User: The target is the regulatory protein SoxS from Rhodobacterales.

Target sequence: MIRKISALLFLWVASATFSTAGTELVMVEEPGCVYCMRWNTEVGPIYPKTPEGQAAPLRRIDLTESLPADLSFRSRPVFTPTFVLMRDGQEVSRIEGYMGDNLFWGMLGMMFEQNSVHRSGG

Starting minibinder sequence: GLRFRTEKQYKEFEKRFIKTERDYEWMLEYLEDRLKKLKRLLDDDPDDDDLEERLEYTREFYEFVLEEYEEYKRQ

Predicted starting complex, target first:
Amino acid sequence: MIRKISALLFLWVASATFSTAGTELVMVEEPGCVYCMRWNTEVGPIYPKTPEGQAAPLRRIDLTESLPADLSFRSRPVFTPTFVLMRDGQEVSRIEGYMGDNLFWGMLGMMFEQNSVHRSGG
Amino acid sequence: GLRFRTEKQYKEFEKRFIKTERDYEWMLEYLEDRLKKLKRLLDDDPDDDDLEERLEYTREFYEFVLEEYEEYKRQ
Repeated sequence: MIRKISALLFLWVASATFSTAGTELVMVEEPGCVYCMRWNTEVGPIYPKTPEGQAAPLRRIDLTESLPADLSFRSRPVFTPTFVLMRDGQEVSRIEGYMGDNLFWGMLGMMFEQNSVHRSGG
Repeated sequence: GLRFRTEKQYKEFEKRFIKTERDYEWMLEYLEDRLKKLKRLLDDDPDDDDLEERLEYTREFYEFVLEEYEEYKRQ
């Protein structure tokens, strides 16, 4: 009877760690995108060092090319930049545009909270 | 996606995340360019109902932000 309780605890730990796999933030960009260049300057160098960037590593794609076959978007992005939260290649939610760093971090935090994205240390 | 459906939702977000005059100015700059792009896309595909809805929402949101910026400047 005591051994069965221990086995359930191991399964819970494995399930918790498994729930964060395959989460990424897809940045849809294009050549000459002014707001993409602002994001690259203001947020880009910092993002991989943040709890958010570690929970949802950045993946960049070019809107002028065919969308990657391993990603499923709810609709073809119209604006650049568009940030798409992907879970195992499936679109969960998106932020269209970049209106400055304060808004970006605020919107990203709300999106992660609404979609149960766990942020390490946060 | 993240969209503000009511003035109350926007004001609650604004209080938490909009800190400076620059935040308003960059938001308005971006929204003006989005309006221009949506109008160009509609010129190329005038019967696209999704683009028309996006244009209407974006225009209403731009007007909200513009009014909030004017109120901010008076404080």

Model: All structures and binding changes discussed here are computational predictions, not experimental observations.

User: The first candidate has Phe13Leu and Glu29Arg. In the binder's first helix, Phe13 lies against target Leu103, Gly106, Met107 and Met110. In its second, Glu29 forms a salt bridge with target Arg38. What happens?

Model: The pair ranks far lower than the start. Leu13 keeps only Leu103 and Met110, and Arg29 just grazes target Tyr35. Putting a positive charge near Arg38 may hurt, though the two mutations are not separated here.

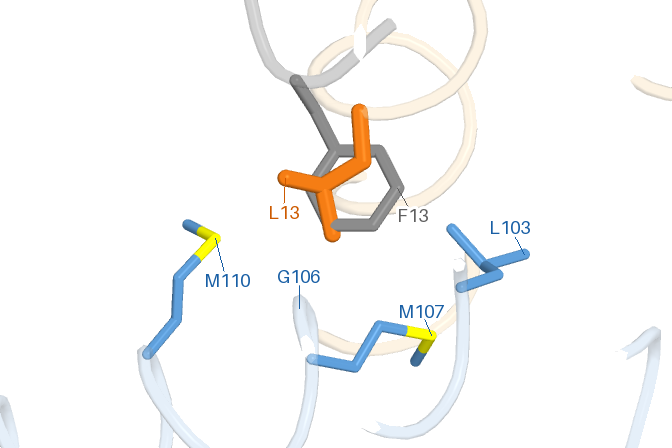
Phe13Leu near Leu103, Gly106, Met107 and Met110, with the old side chain gray, the new one orange and target residues blue. Here and below, any dashes link polar atoms that lie close in one sampled model; the discussion ignores those that don't recur across predictions.

User: What about Tyr30Trp with Arg54Glu? Tyr30 touches target Tyr35, Gly97 and Met99. Arg54, in the third helix, pairs with target Glu96 but is also near target Arg94.

Model: The calculation strongly disfavors this candidate. It yields no reliable placement of the binder, so new contacts are unknown. Repulsion between Glu54 and Glu96 is one possible cause.

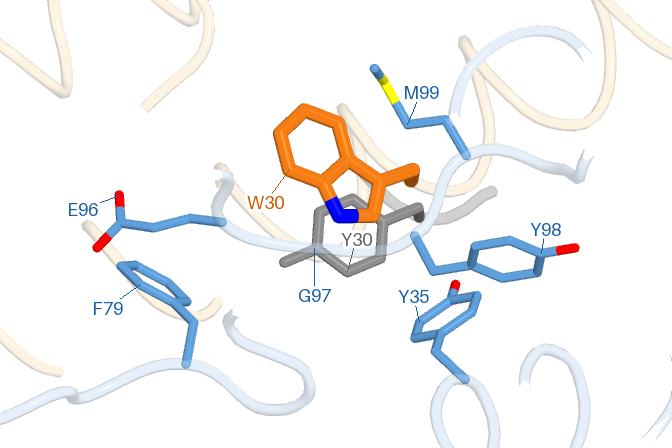
Tyr30Trp with target Tyr35, Phe79, Glu96 and Met99.

User: And Glu29Val alone, at the residue that pairs with target Arg38?

Model: It is predicted to weaken binding. Val29 hardly reaches target Tyr35 and cannot make the salt bridge, which suggests that the acidic side chain is useful.

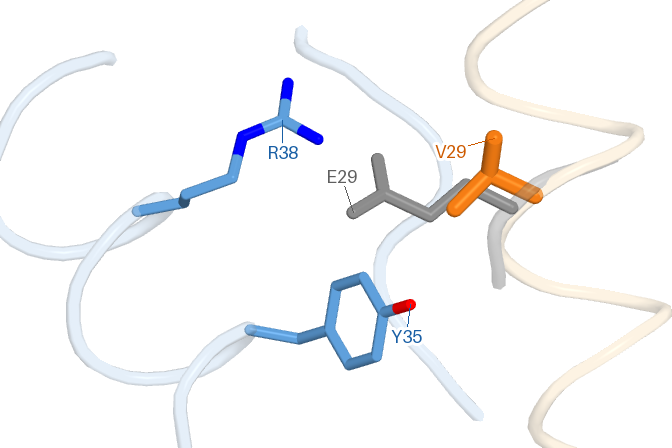
Glu29Val beside target Tyr35 and Arg38.

User: Next come Phe17Leu and Arg22Glu. Phe17 covers target Gly106, and Arg22 forms a salt bridge with target Glu42.

Model: This is expected to be a much weaker binder, and no dependable bound structure emerges. Glu22 could repel Glu42, and leucine may cover the glycine less well than a flat ring.

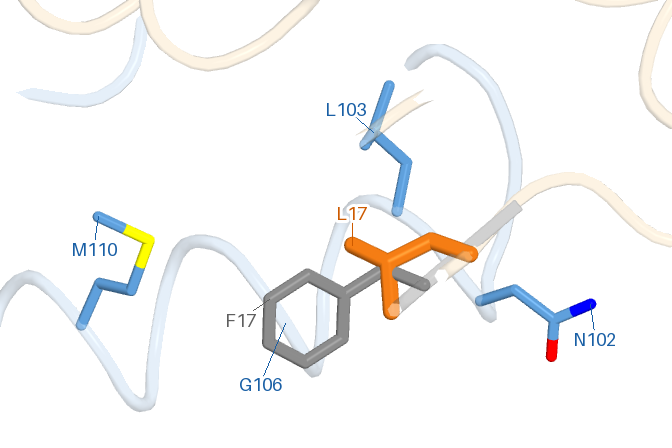
Phe17Leu with target Asn102, Leu103, Gly106 and Met110.

User: How does Phe13Leu do by itself, where the ring meets target Leu103, Gly106, Met107 and Met110?

Model: It ranks about level with the start and is not kept. Leu13 loses Gly106 and Met107, but binder Phe4 now reaches Met107, perhaps compensating. This points to Glu29Arg, alone or in combination, as the trouble in the first candidate.

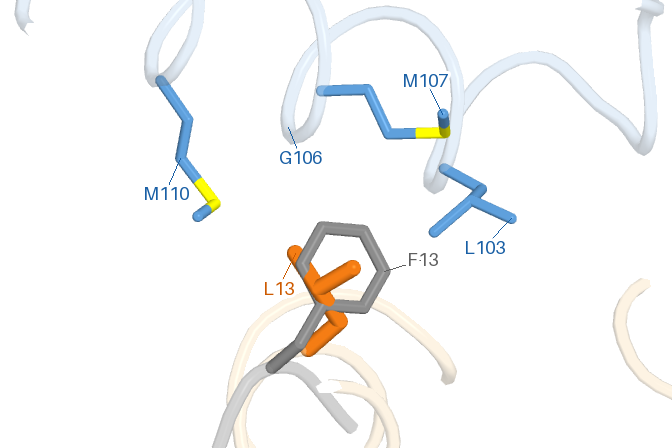
Phe13Leu among target Leu103, Gly106, Met107 and Met110.

User: What of Met27Ser with Tyr30Trp? Met27 touches target Leu103, and Tyr30 sits against target Tyr35, Gly97 and Met99.

Model: Together they are predicted to strengthen binding, making this the best design so far. Trp30 keeps the tyrosine's partners and adds target Glu96, while Ser27 and binder Trp26 now touch Met99. The small serine may leave room for the larger ring, though neither mutation can take sole credit.

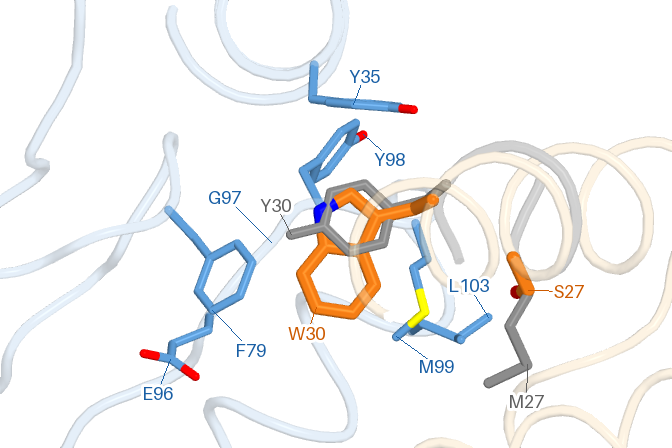
Tyr30Trp and Met27Ser near target Tyr35, Glu96, Gly97, Met99 and Leu103.

User: On that design, what does Trp26Tyr do? Trp26 spans target Arg38, Glu42, Met99 and Gly100.

Model: It ranks lower. Tyr26 keeps Arg38, Met99 and Gly100 and hydrogen-bonds to Glu42, but binder Ser27 loses Met99. The broad indole ring probably fills this site better, outweighing a new hydrogen bond.

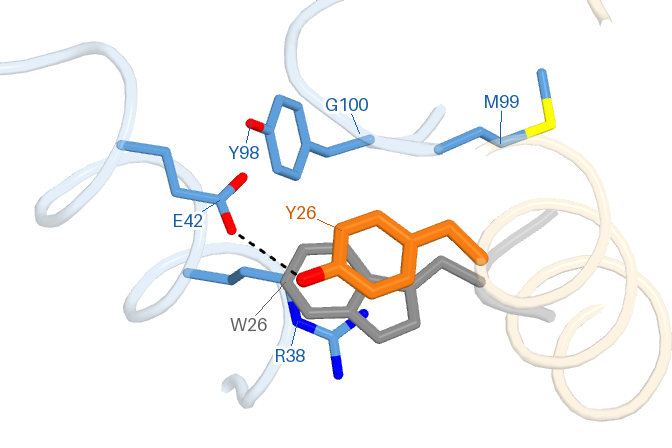
Trp26Tyr with target Arg38, Glu42, Met99 and Gly100.

User: Consider Arg3Leu and Arg34Lys. Arg3, in the N-terminal loop, has no consistent partner. Arg34 rests on target Phe79 and pairs with target Glu96.

Model: The calculation favors this candidate, which becomes the best design so far. Leu3 settles against target Met107 and Met111, taking over Met107 from binder Leu2, while Lys34 preserves the arginine's contacts. Matching leucine to the nonpolar methionines is the likelier explanation, but the lysine may also contribute.

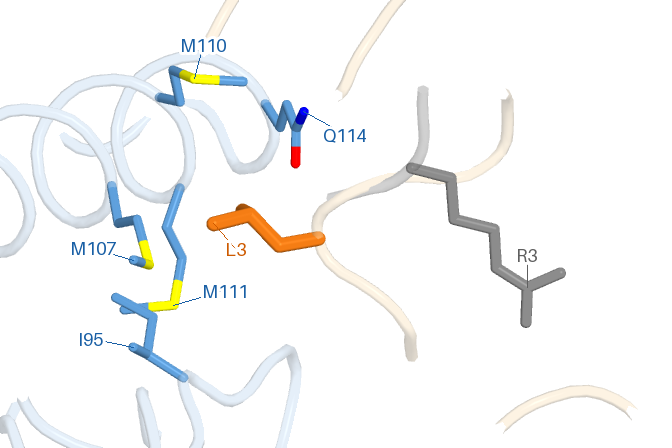
Arg3Leu near target Met107, Met110 and Met111, with the old binder laid onto the new pose.

User: How about Ile18Val and Leu38Tyr? Binder Ile18, in the loop after the first helix, touches target Leu103, and binder Leu38 touches target Phe79.

Model: The result is expected to be a weaker binder. Val18 only brushes Leu103, Tyr38 stays on Phe79, and binder Arg22 loses its salt bridges to target Glu42 and Asp101. Those losses may matter, but cannot be assigned to either mutation.

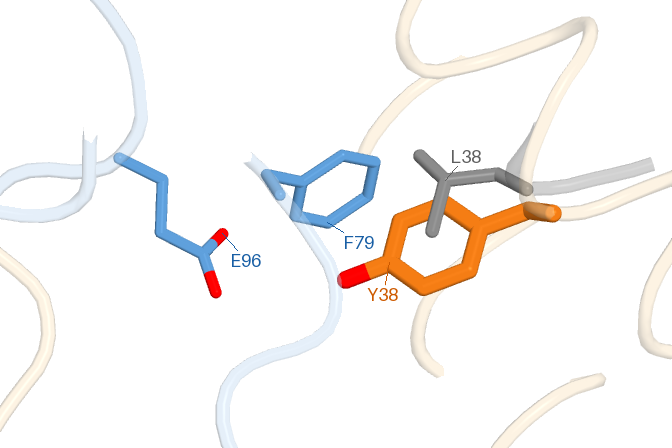
Leu38Tyr beside target Phe79 and Glu96.

User: And Gly1Leu with Ser27Val? Gly1 skims target Arg74, Ser93 and Arg94, while Ser27 contacts target Met99.

Model: This ranks below the best design so far. Leu1 makes backbone hydrogen bonds to Ser93 and Arg94, and Val27 retains Met99. However, binder Arg22 loses its salt bridges and binder Asp23 its hydrogen bond to target Asn102. Branched valine may shift that end of the second helix.

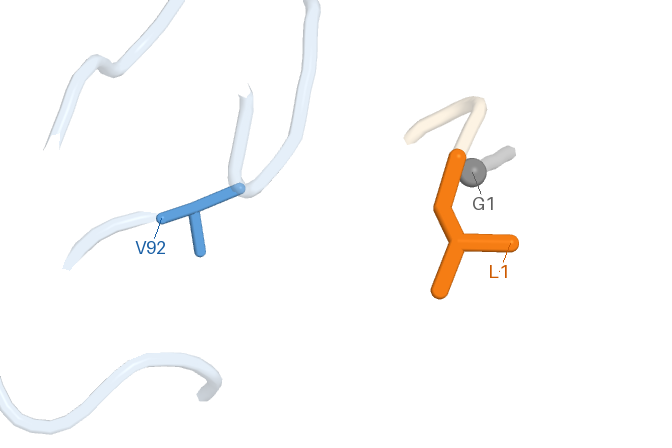
Gly1Leu next to target Val92.

User: What follows from Phe17Gln and Lys34Glu? Phe17 lies over target Leu103 and Gly106. Lys34 meets target Phe79 and Glu96.

Model: Binding is predicted to weaken sharply, with no trustworthy pose to inspect. Glutamine brings a polar group to a nonpolar patch, and Glu34 would face the like charge of Glu96. Either could be responsible.

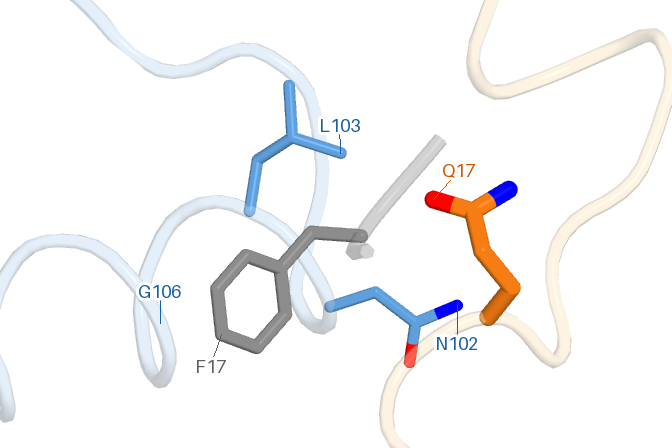
Phe17Gln near target Asn102, Leu103 and Gly106, with the variant laid onto the earlier design's pose.

User: Take Phe4Tyr and Lys37Leu. Phe4 touches target Met110. Lys37 lies along target Val78 and Phe79 and hydrogen-bonds to the Val78 backbone.

Model: The calculation disfavors them. Tyr4 has no lasting contact, Leu37 keeps only Phe79, and binder Leu3 and Phe13 lose part of their hold. Leucine's side chain cannot donate the hydrogen bond, and the tyrosine hydroxyl may suit the methionine surface poorly.

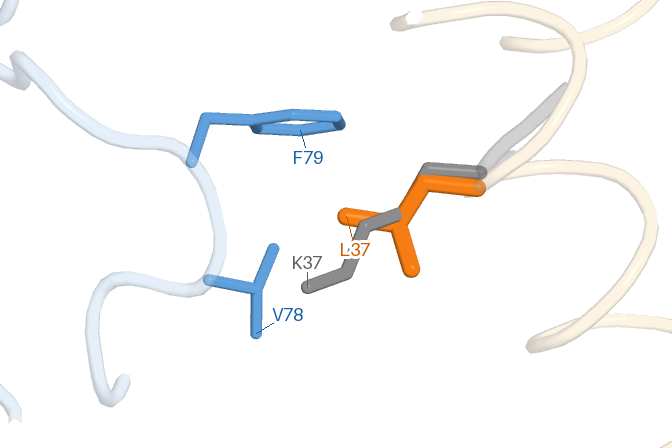
Lys37Leu beside target Val78 and Phe79.

User: What does Glu14Phe do? Glu14 is in the first helix and makes no regular contact with the target.

Model: It ranks higher and is now the best design so far. Phe14 covers target Leu103, which binder Ile18 and Asp23 no longer touch. An aromatic ring probably buries that leucine more effectively, extending the nonpolar face formed by binder Phe13 and Phe17.

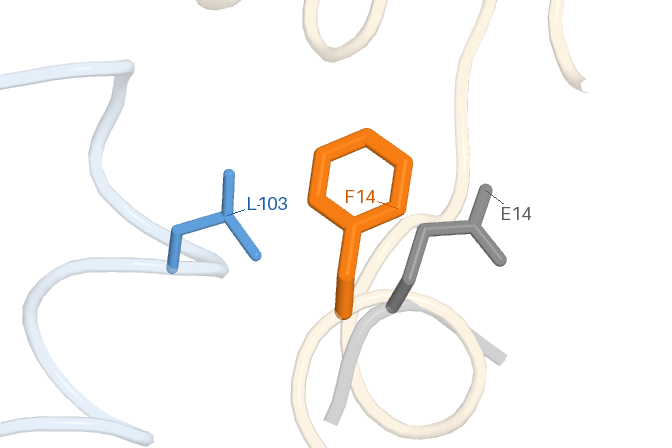
Glu14Phe beside target Leu103.

User: And Asp23Leu? Asp23 touches and hydrogen-bonds to target Asn102, and sits near the like charge of target Asp101.

Model: A much weaker binder is expected. Leu23 scarcely meets target Met99 and Gly100, the hydrogen bond goes, binder Arg22 loses its salt bridges, and Phe14 leaves Leu103. Asp23 seems to position this region, which would be worth more than relieving the repulsion.

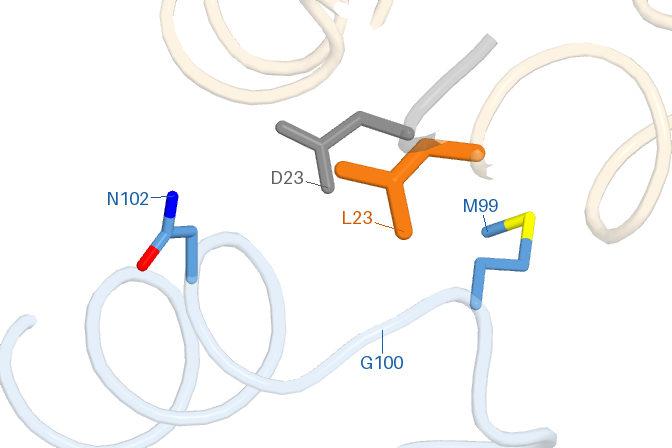
Asp23Leu with target Met99, Gly100 and Asn102.

User: What about Phe13Leu in the current design? The ring still contacts target Leu103, Gly106, Met107 and Met110.

Model: Here it ranks far lower, although it was neutral in the starting design. Leu13 loses Leu103, and binder Leu3 comes away from target Met107, Met110 and Met111. The ring may support Leu3, which the start lacked, so a mutation's effect can depend on its neighbors.

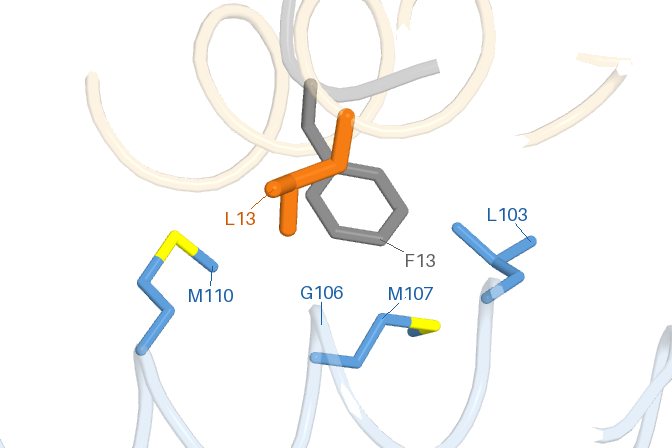
Phe13Leu against target Leu103, Gly106, Met107 and Met110.

User: How does Gly1Glu fare? The Gly1 backbone now hydrogen-bonds to target Val92 and Ser93.

Model: Predicted binding is essentially unchanged, so glycine stays. Glu1 makes only glancing contact with target Arg74, Ser93 and Arg94. Hydrogen bonds at this probably mobile chain end appear to count for little.

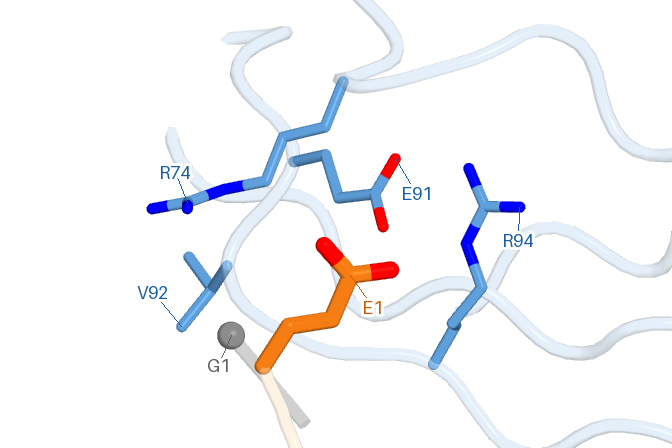
Gly1Glu near target Arg74, Glu91, Val92 and Arg94.

User: And Asp33Asn? Asp33 rests against target Tyr35 and hydrogen-bonds to it.

Model: The calculation shows no real preference, and the mutation is not adopted. Asn33 still touches Tyr35, though both its hydrogen bond and the one from the binder's Glu29 backbone disappear. A similarly sized polar side chain seems sufficient.

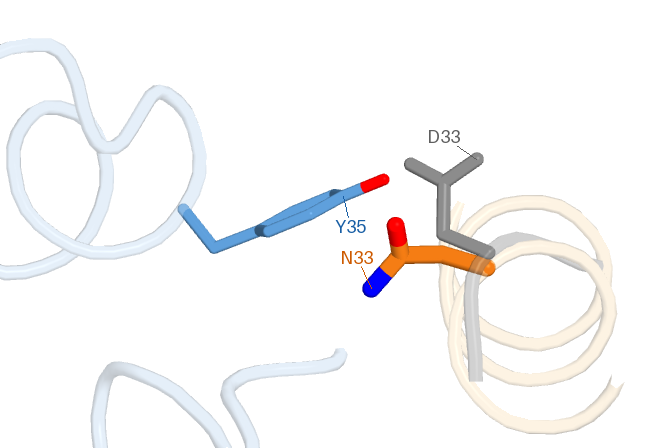
Asp33Asn beside target Tyr35.

User: What about Glu29Pro with Leu41Val? Glu29 pairs with target Arg38 and meets target Tyr35, including through a backbone hydrogen bond. Leu41 touches target Val78.

Model: They are predicted to weaken binding. Pro29 keeps only the backbone bond, and the shorter Val41 no longer reaches Val78 reliably. Losing the salt bridge fits the other changes at position 29, and proline may also strain the helix.

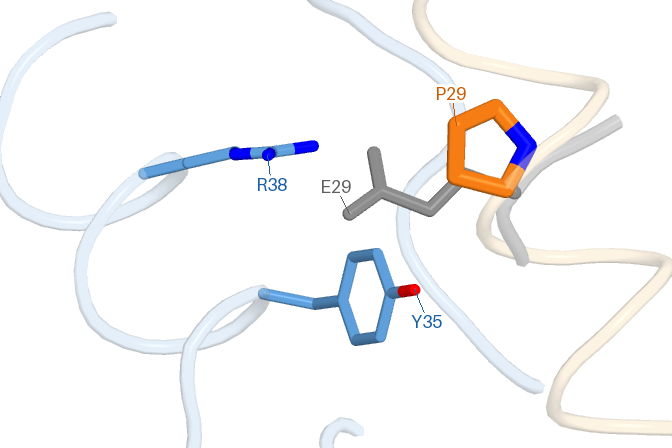
Glu29Pro with target Tyr35 and Arg38.

User: And Lys37Arg with Arg54Phe? Lys37 contacts target Phe79 and the Val78 backbone, while Arg54 pairs with target Glu96.

Model: This candidate ranks about the same and is not carried forward. Arg37 reproduces the lysine's contacts, and Phe54 trades the salt bridge for contact with Phe79. That bridge looks replaceable, perhaps because binder Lys34 also pairs with Glu96.

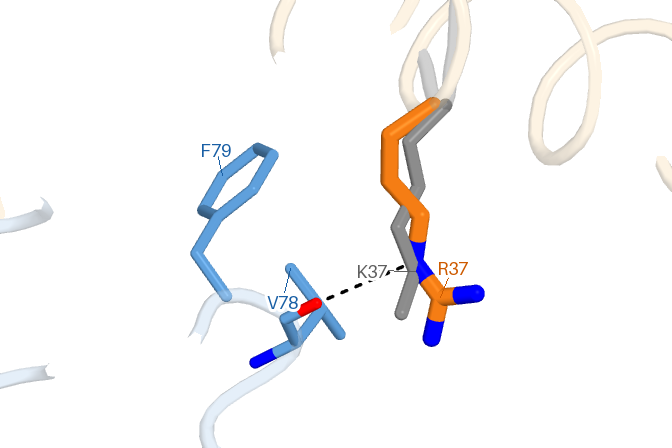
Lys37Arg beside target Val78 and Phe79.

User: Which design is best overall, and what does this target want from a binder?

Model: The best carries Arg3Leu, Glu14Phe, Met27Ser, Tyr30Trp and Arg34Lys. It ranks far higher than the start, and its interface is predicted with confidence.

Final sequence: GLLFRTEKQYKEFFKRFIKTERDYEWSLEWLEDKLKKLKRLLDDDPDDDDLEERLEYTREFYEFVLEEYEEYKRQ

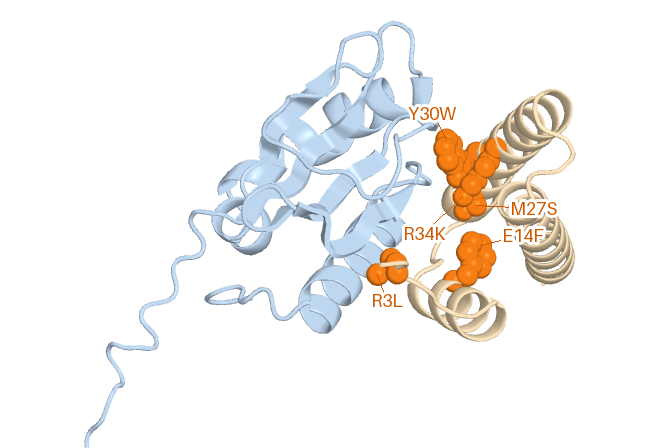
The whole final complex, with the target pale blue, the binder pale orange and side chains that differ from the start as orange spheres.

The predictions favor nonpolar cover for the target helix bearing Leu103, Gly106, Met107, Met110 and Met111, supplied by binder Leu3 and phenylalanines at 4, 13, 14 and 17. Around target Met99, they favor Trp26 and Trp30, with a small Ser27 between them. Binder Leu38 and Leu41 meet target Phe79 and Val78.

Around these patches, the favored polar pairings are binder Arg22 with target Glu42 and Asp101, binder Asp23 with target Asn102, binder Glu29 with target Arg38, and binder Lys34 with target Glu96. Lysine or arginine at binder position 37 reaches the target's Val78 backbone. Binder positions 1, 33 and 54 tolerate some change.

The predictions argue against shrinking the rings at 13 and 26 or making 23 and 29 nonpolar. They also disfavor every candidate that reverses a charge at 22, 29, 34 or 54, or replaces Phe17, although each of those carries a second mutation.